User: An aspartate in a target loop sits among tyrosine, arginine and lysine side chains of a helical minibinder. The target is a DUF1893 domain-containing protein from the TACK group.

Target sequence: MQDLRLAKLRLKERDLTLVIVKEGKVIFETKPQGISDFLQAIEKFGKRLVASSVADKIVGAAAAMLCAYSEVASVFAVTISEKGIKVLESNDIFYQFEFCVPKILNYDRTDICPFEKLAAGSRDPKEAYVKLKSFAESSIQ

Starting binder: NVSEDDLTPEDRELVRQYRARFRRRRAAGDDAGADRVIRKMRQAAAQSSRSRPLLSRFINRMLRENQ

The predicted pose of the binder on its target:
Amino acid sequence: MQDLRLAKLRLKERDLTLVIVKEGKVIFETKPQGISDFLQAIEKFGKRLVASSVADKIVGAAAAMLCAYSEVASVFAVTISEKGIKVLESNDIFYQFEFCVPKILNYDRTDICPFEKLAAGSRDPKEAYVKLKSFAESSIQ
Amino acid sequence: NVSEDDLTPEDRELVRQYRARFRRRRAAGDDAGADRVIRKMRQAAAQSSRSRPLLSRFINRMLRENQ
């Protein structure tokens, strides 16, 4: 059974925002939005994420960098950004998507999402992970 | 034996993405990056040998024909 297809179907059937499948099993799923959920999965599963398949409602540069940091094999996105594609391609990750947009904006559309800015300013996935984790921890307080 | 048309649409897209990455990296002189694509394709073929045998056979043939 193809793990990416399972992740995509699970995301859509349960109207989720993030699904991670490893070796034919759904190991993480969440309905709340944002990079914080992916960061939680990384902290919980660590190297179990290697070669996993991710389905996500919105994949920008930040989510793509976390996929690359975690060594995810495949990504399905409902909506992907142009920078998200560049990150996935640069890191040898297979991807599929339904819609592509130029950039991921904050809620009021006045600026680029803070997570996206941090990811865009990062040289590699490890730097991006450190910055995103730090920002998410300070923002949630 | 296995043609690209024998693959599922998903498997054809997988092959298309890696082939395009390989070609772009070779054209840009990024031989290390092109070699990483080859390794990923070999991994995909090995991981697919039981579950998607047509994909695995197609990738292995494609890799040999390019060498």

How do they meet?

Reply: That aspartate is the target's D92. Binder helix 1 runs along target E89 and D92 through Y95, helix 2 also reaches D92, and helix 3 touches target Q2. All structures and outcomes here are computed predictions, untested by experiment. Each design is compared with the reference, the best binder so far, initially the starting one.

User: What does A44V do in binder helix 2?

Reply: It is predicted to boost binding greatly and becomes the reference. Neither alanine nor valine holds a steady target contact here, though binder Y18 now packs against target D92. The larger hydrophobic side chain may help settle the binder's helices, but that is an inference.

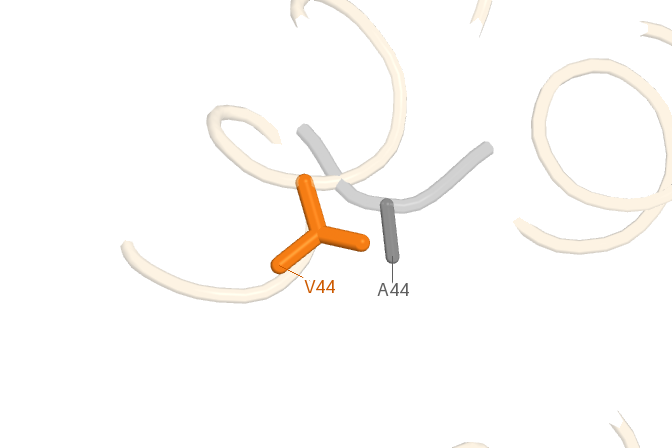
A44V, with no target residue near enough to draw; close-ups show old side chains gray, new ones orange and target residues blue. In every panel, a dashed line is a polar contact in that particular model; the description keeps to bonds found in a majority of the models.

User: And E10D in helix 1?

Reply: Predicted binding is about unchanged, so the reference stays. The glutamate only grazes target F94 and Q96. The shorter aspartate touches target M1, forms a salt bridge with R5 and hydrogen-bonds to Q96, without evident benefit.

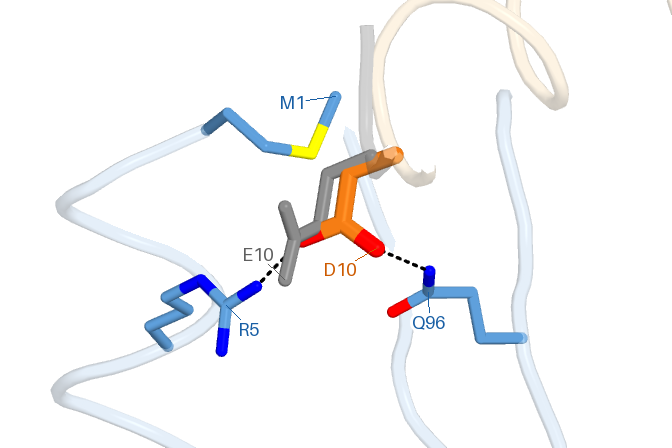
E10D with target M1, R5 and Q96.

User: What about R36H in helix 2?

Reply: This is predicted to diminish binding and is dropped. In this reference the arginine hardly reaches target D92, whereas histidine packs and hydrogen-bonds there, and binder R21 gains a salt bridge to D92. These contacts do not explain the loss.

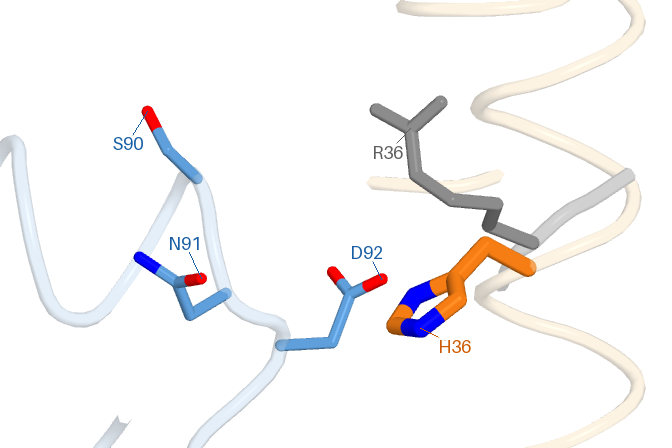
R36H with target S90, N91 and D92.

User: How does Q17R in helix 1 fare?

Reply: The edit is predicted to diminish binding sharply, leaving no reliable pose. Glutamine lies against target F94 and Y95 and hydrogen-bonds to the Y95 backbone. A longer, charged arginine may fit that strand edge poorly.

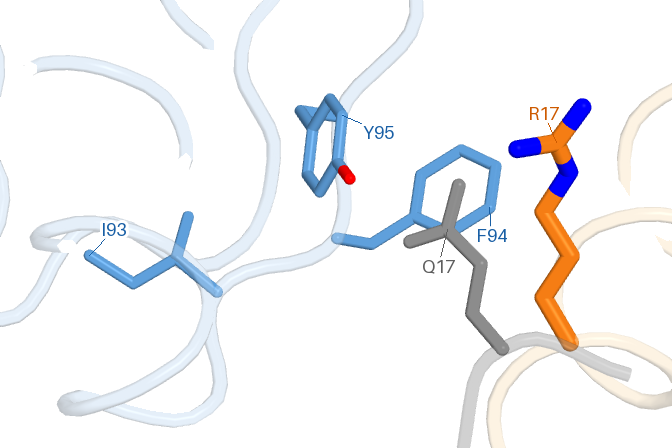
Q17R with target I93, F94 and Y95.

User: And R36V?

Reply: Valine, too, is predicted to diminish binding. Like the arginine, it only brushes target D92. Both replacements remove a positive charge near that acid, which might matter even without close contact.

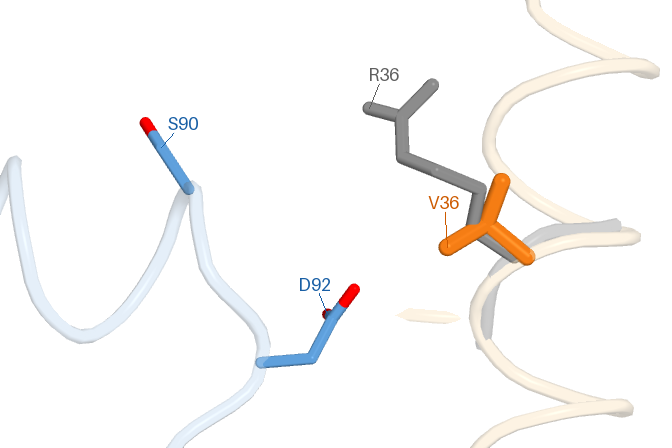
R36V with target S90 and D92.

User: What happens with S49P, at the start of helix 3?

Reply: A large boost in binding is predicted, and S49P joins A44V in the reference. Serine has no steady target contact, while proline rests on target Q2. Binder Y18 gains packing and a backbone hydrogen bond at target F94, and binder R21 bonds to the D92 backbone, though binder R25 loses its bond to the target's E89 backbone. Proline's rigid ring suits a helix start and may steady the arrangement.

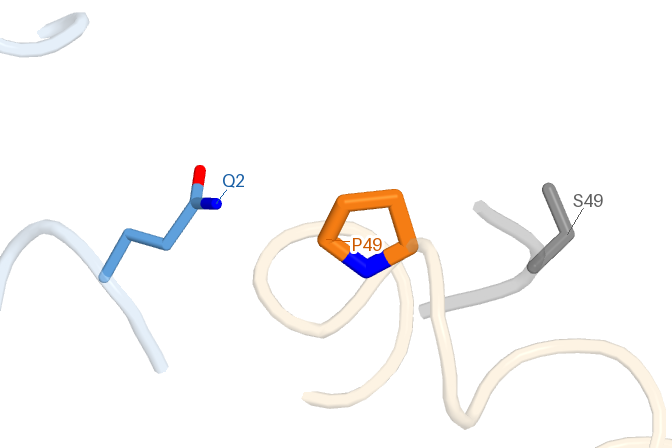
S49P with target Q2, the old binder laid onto the new pose.

User: What about T8D, in the loop before helix 1?

Reply: Binding is predicted to stay about level, so the reference stands. Threonine makes no lasting target contact, and aspartate adds a salt bridge to target R5. Water may compete away much of that pair's value.

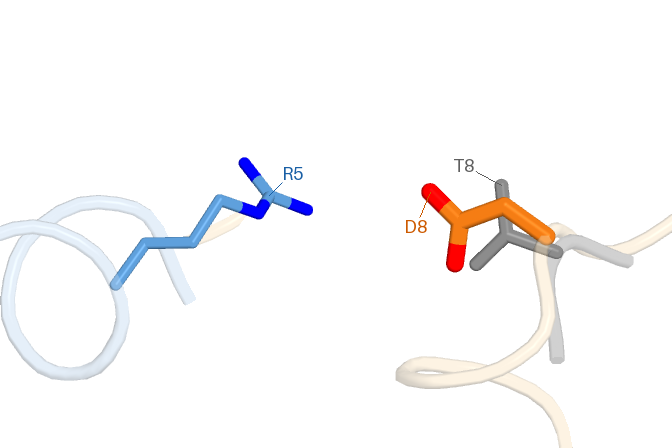
T8D with target R5.

User: And T8D+R36H+F58I?

Reply: Together they are predicted to boost binding, and all three enter the reference. Binder D8 only grazes target R5. H36 replaces the arginine's salt bridge to target D92, present in the preceding reference, with packing and a hydrogen bond. Position 58, in helix 3, has no steady target contact either way. F58I is the only new edit, but it is never tried alone, so the credit stays with the combination.

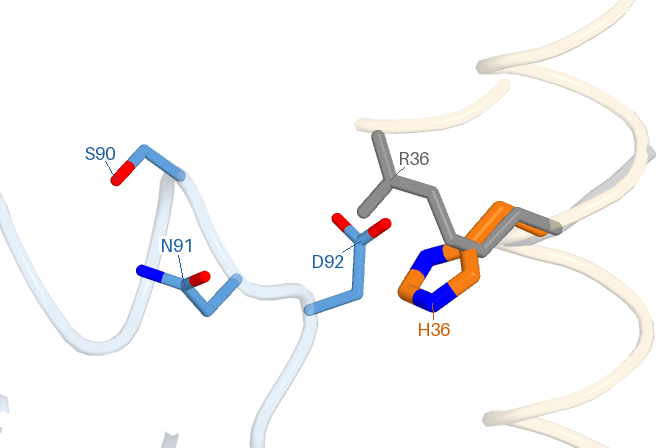
R36H with target S90, N91 and D92.

User: What does R24F+G33K+Q47T do?

Reply: The set is predicted to diminish binding greatly. Binder F24 loses the arginine's salt bridge to target E89, and K33, like glycine, scarcely touches target D92. In helix 2, T47 keeps a backbone hydrogen bond with target Q2 but loses glutamine's contacts with M1 and D3. Either loss could contribute.

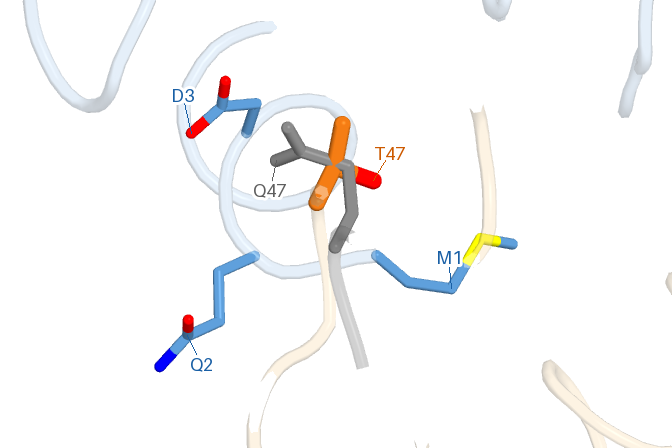
Q47T with target M1, Q2 and D3.

User: How about Y18W+K40E+P49A?

Reply: This is predicted to diminish binding severely, with no dependable pose. In the reference, binder Y18 bonds to the backbone of target D92 and F94, K40 lies against D92, and P49 meets target Q2. A bulkier ring, an acid beside an acid and a more flexible helix start are all plausible causes.

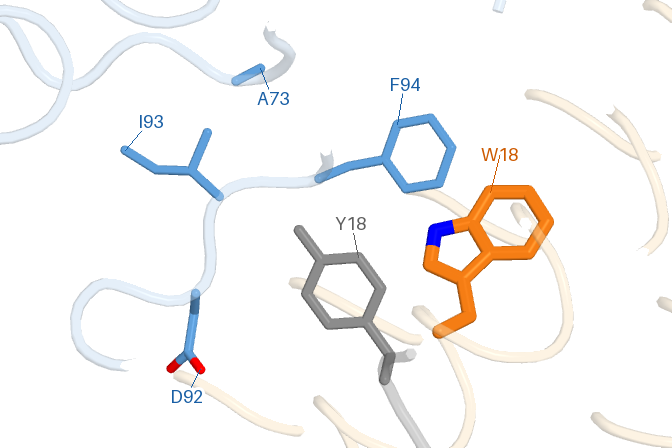
Y18W with target A73, D92, I93 and F94.

User: And R25Q in helix 1?

Reply: This single edit is predicted to diminish binding greatly, and the pose becomes uncertain. Neutral glutamine cannot reproduce the arginine's salt bridge to target D92, suggesting that this charge pair helps anchor the binder.

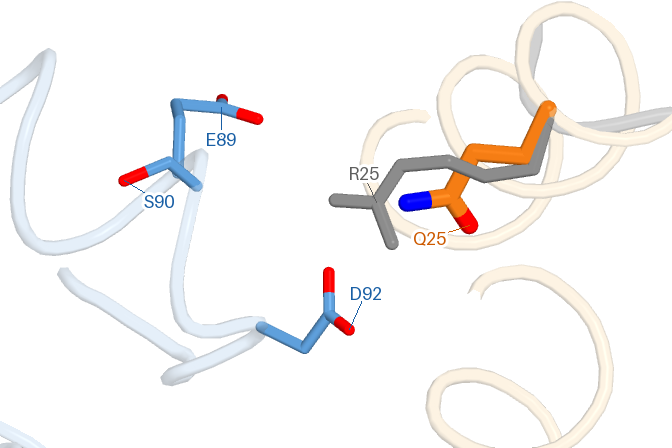
R25Q with target E89, S90 and D92, the variant laid onto the earlier design's pose.

User: What comes of V44Y?

Reply: Tyrosine is predicted to diminish binding steeply. By now the reference's valine nestles against target M1, A73 and F94, whereas tyrosine keeps only M1. Binder Q43 loses target A73, and binder R21 shifts its salt bridge from target E89 to D92. The ring seems too large for this hydrophobic patch.

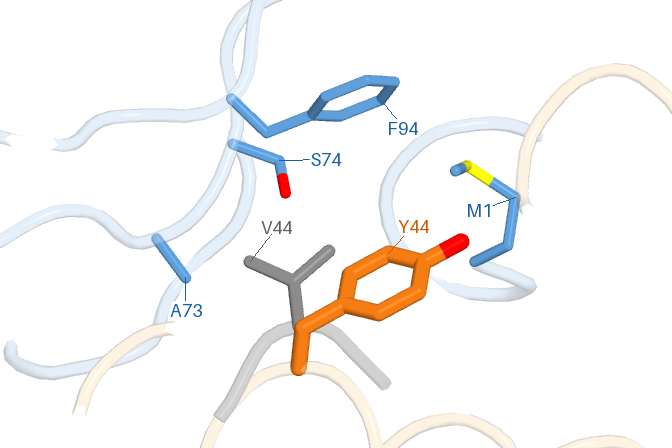
V44Y with target M1, A73, S74 and F94.

User: What about E13Q+R21I+Q47N?

Reply: These are predicted to diminish binding greatly. Binder Q13 leaves target F94, and I21 loses the arginine's salt bridge to target E89 and its bonds to the D92 and I93 backbone. N47 trades target M1 for backbone bonds with D3 and A51. Binder Q17 also lets go of target Y95. Losing R21 is a likely contributor, though it is not isolated.

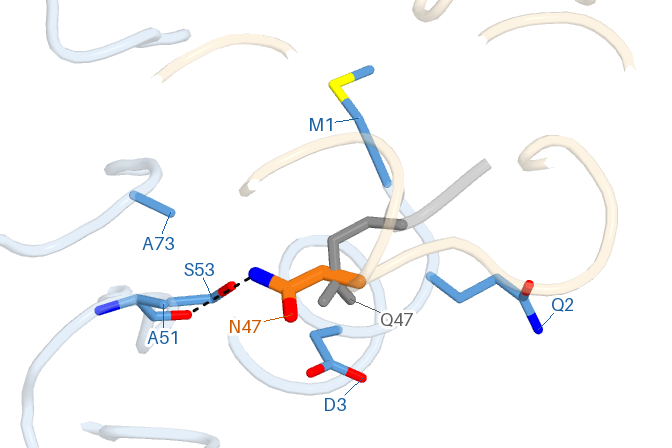
Q47N with target M1, Q2, D3, A51, S53 and A73.

User: And P49W?

Reply: Here the edit is predicted to diminish binding sharply. Tryptophan finds no steady target contact, and target Q2 instead meets binder D8, E10 and D11. Binder Q17 loses target Y95. The changes reach well beyond the edit, consistent with proline helping to organize the interface.

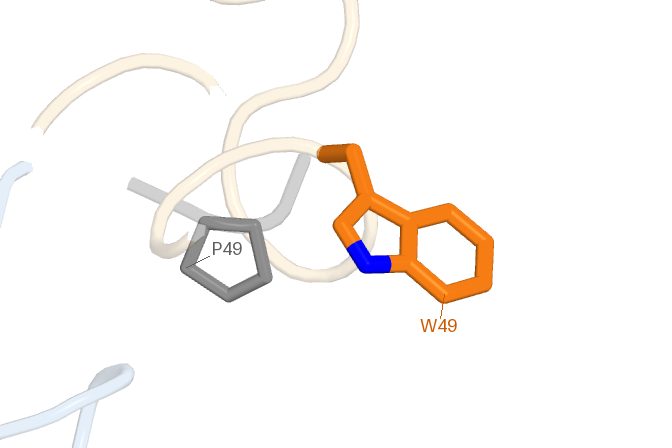
P49W, with the old binder laid onto the new pose and no target residue near enough to draw.

User: How does E13D+L14M+S48R fare?

Reply: Little change in binding is predicted, and the reference stays. Binder D13 swaps packing on target F94 for a hydrogen bond to Q96, while M14 keeps F94 but loses target M1. In the binder's loop, R48 gives up serine's bond to the M1 backbone. Some contacts with the target's N-terminus thus appear dispensable or compensated.

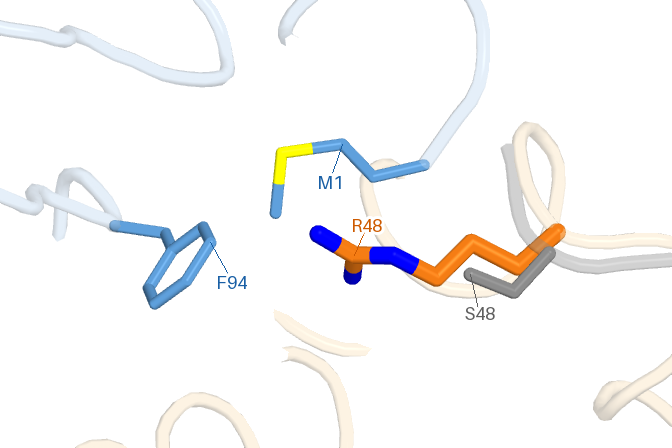
S48R with target M1 and F94.

User: What about E10W+R25Y+P49T?

Reply: The combination is predicted to diminish binding greatly. Binder W10 spreads across target M1, L4, R5, K8 and Q96 but gives up the salt bridge to R5. Y25 packs and hydrogen-bonds at target D92 without a charge, and T49 hardly meets target Q2. The broader packing apparently cannot offset the other changes.

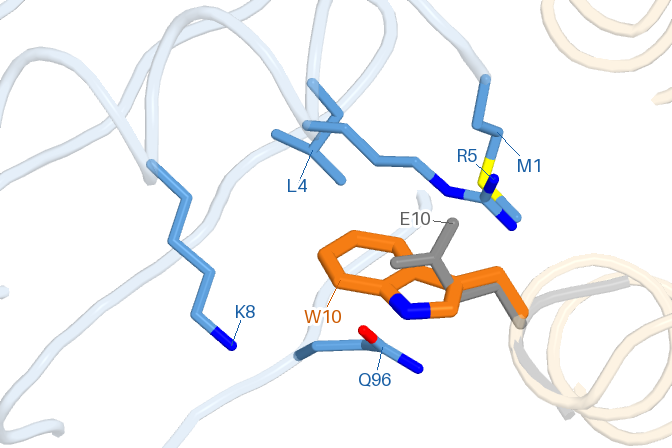
E10W with target M1, L4, R5, K8 and Q96.

User: And D11N+E13G+Y18F, all in helix 1?

Reply: They are predicted to diminish binding. Binder N11 loses a faint contact with target M1, and G13 barely reaches target F94. F18 still packs on F94 but, lacking the hydroxyl, loses tyrosine's bonds to the target backbone. Glycine may also loosen the helix, so the cause is unresolved.

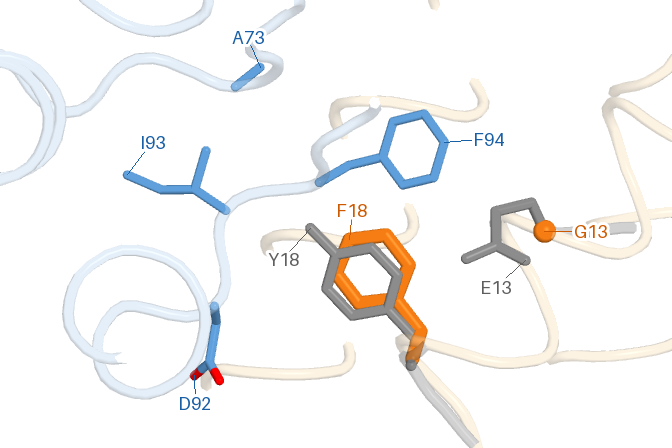
Y18F+E13G with target A73, D92, I93 and F94.

User: What does E10Y+E13P+Y18R do?

Reply: It is predicted to diminish binding drastically, and no trustworthy pose emerges. The edits remove the acid paired with target R5 and the aromatic ring against target F94. Proline within helix 1 may also distort it.

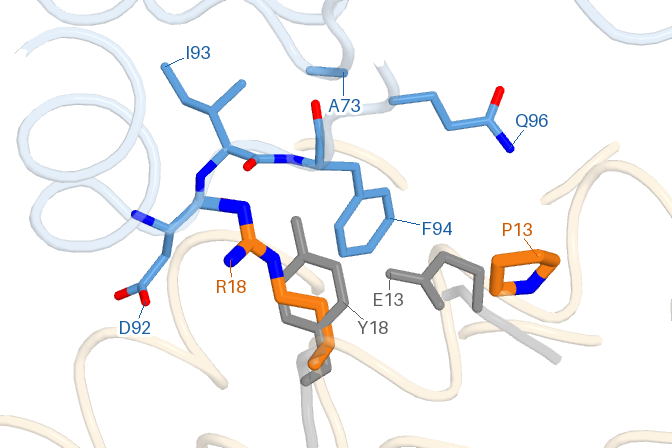
Y18R+E13P with target A73, D92, I93, F94 and Q96.

User: And E10D on the current reference?

Reply: Again, predicted binding hardly moves, and the edit is not kept. Aspartate preserves glutamate's packing on target M1 and salt bridge to R5, and adds a hydrogen bond to Q96. Either acid seems to serve.

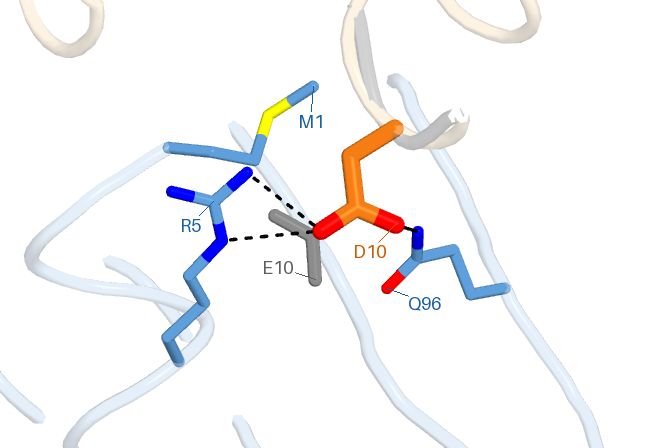
E10D with target M1, R5 and Q96.

User: Which design is best overall?

Reply: The one carrying T8D+R36H+A44V+S49P+F58I. It has a confidently modelled interface and is predicted to bind far better than the start.

Final binder: NVSEDDLDPEDRELVRQYRARFRRRRAAGDDAGADHVIRKMRQVAAQSPRSRPLLSRIINRMLRENQ

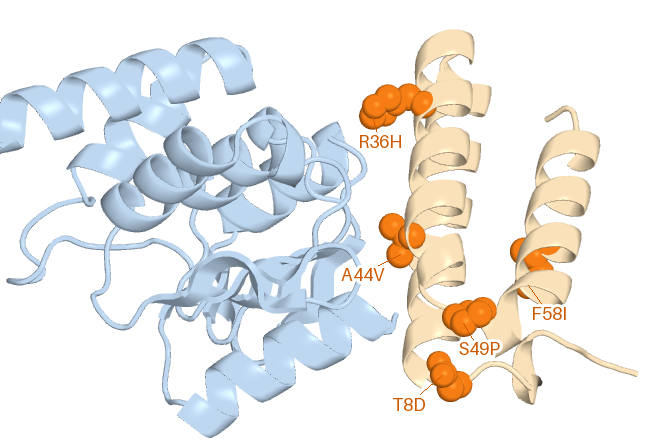
The final complex, target pale blue and binder pale orange, with side chains that differ from the start as orange spheres.

User: What does this target want from a binder?

Reply: The predictions favor positive charge facing target E89 and D92, most clearly binder R25, with R21 and R24 supported only by combined edits. Along the target's backbone from D92 to Y95, they favor hydrogen-bonding side chains that also pack: glutamine at binder position 17 and probably tyrosine at 18. Binder position 44 suits a compact hydrophobic valine against target M1, A73 and F94, and position 49 suits proline beside target Q2. Either acid works at binder position 10, near target R5, while histidine at 36 is favored only alongside other edits.

The predictions argue against bulky aromatics at binder positions 44 and 49, arginine at 17, and neutralizing R25. Extra polar contacts at the interface's edge do not by themselves improve predicted binding.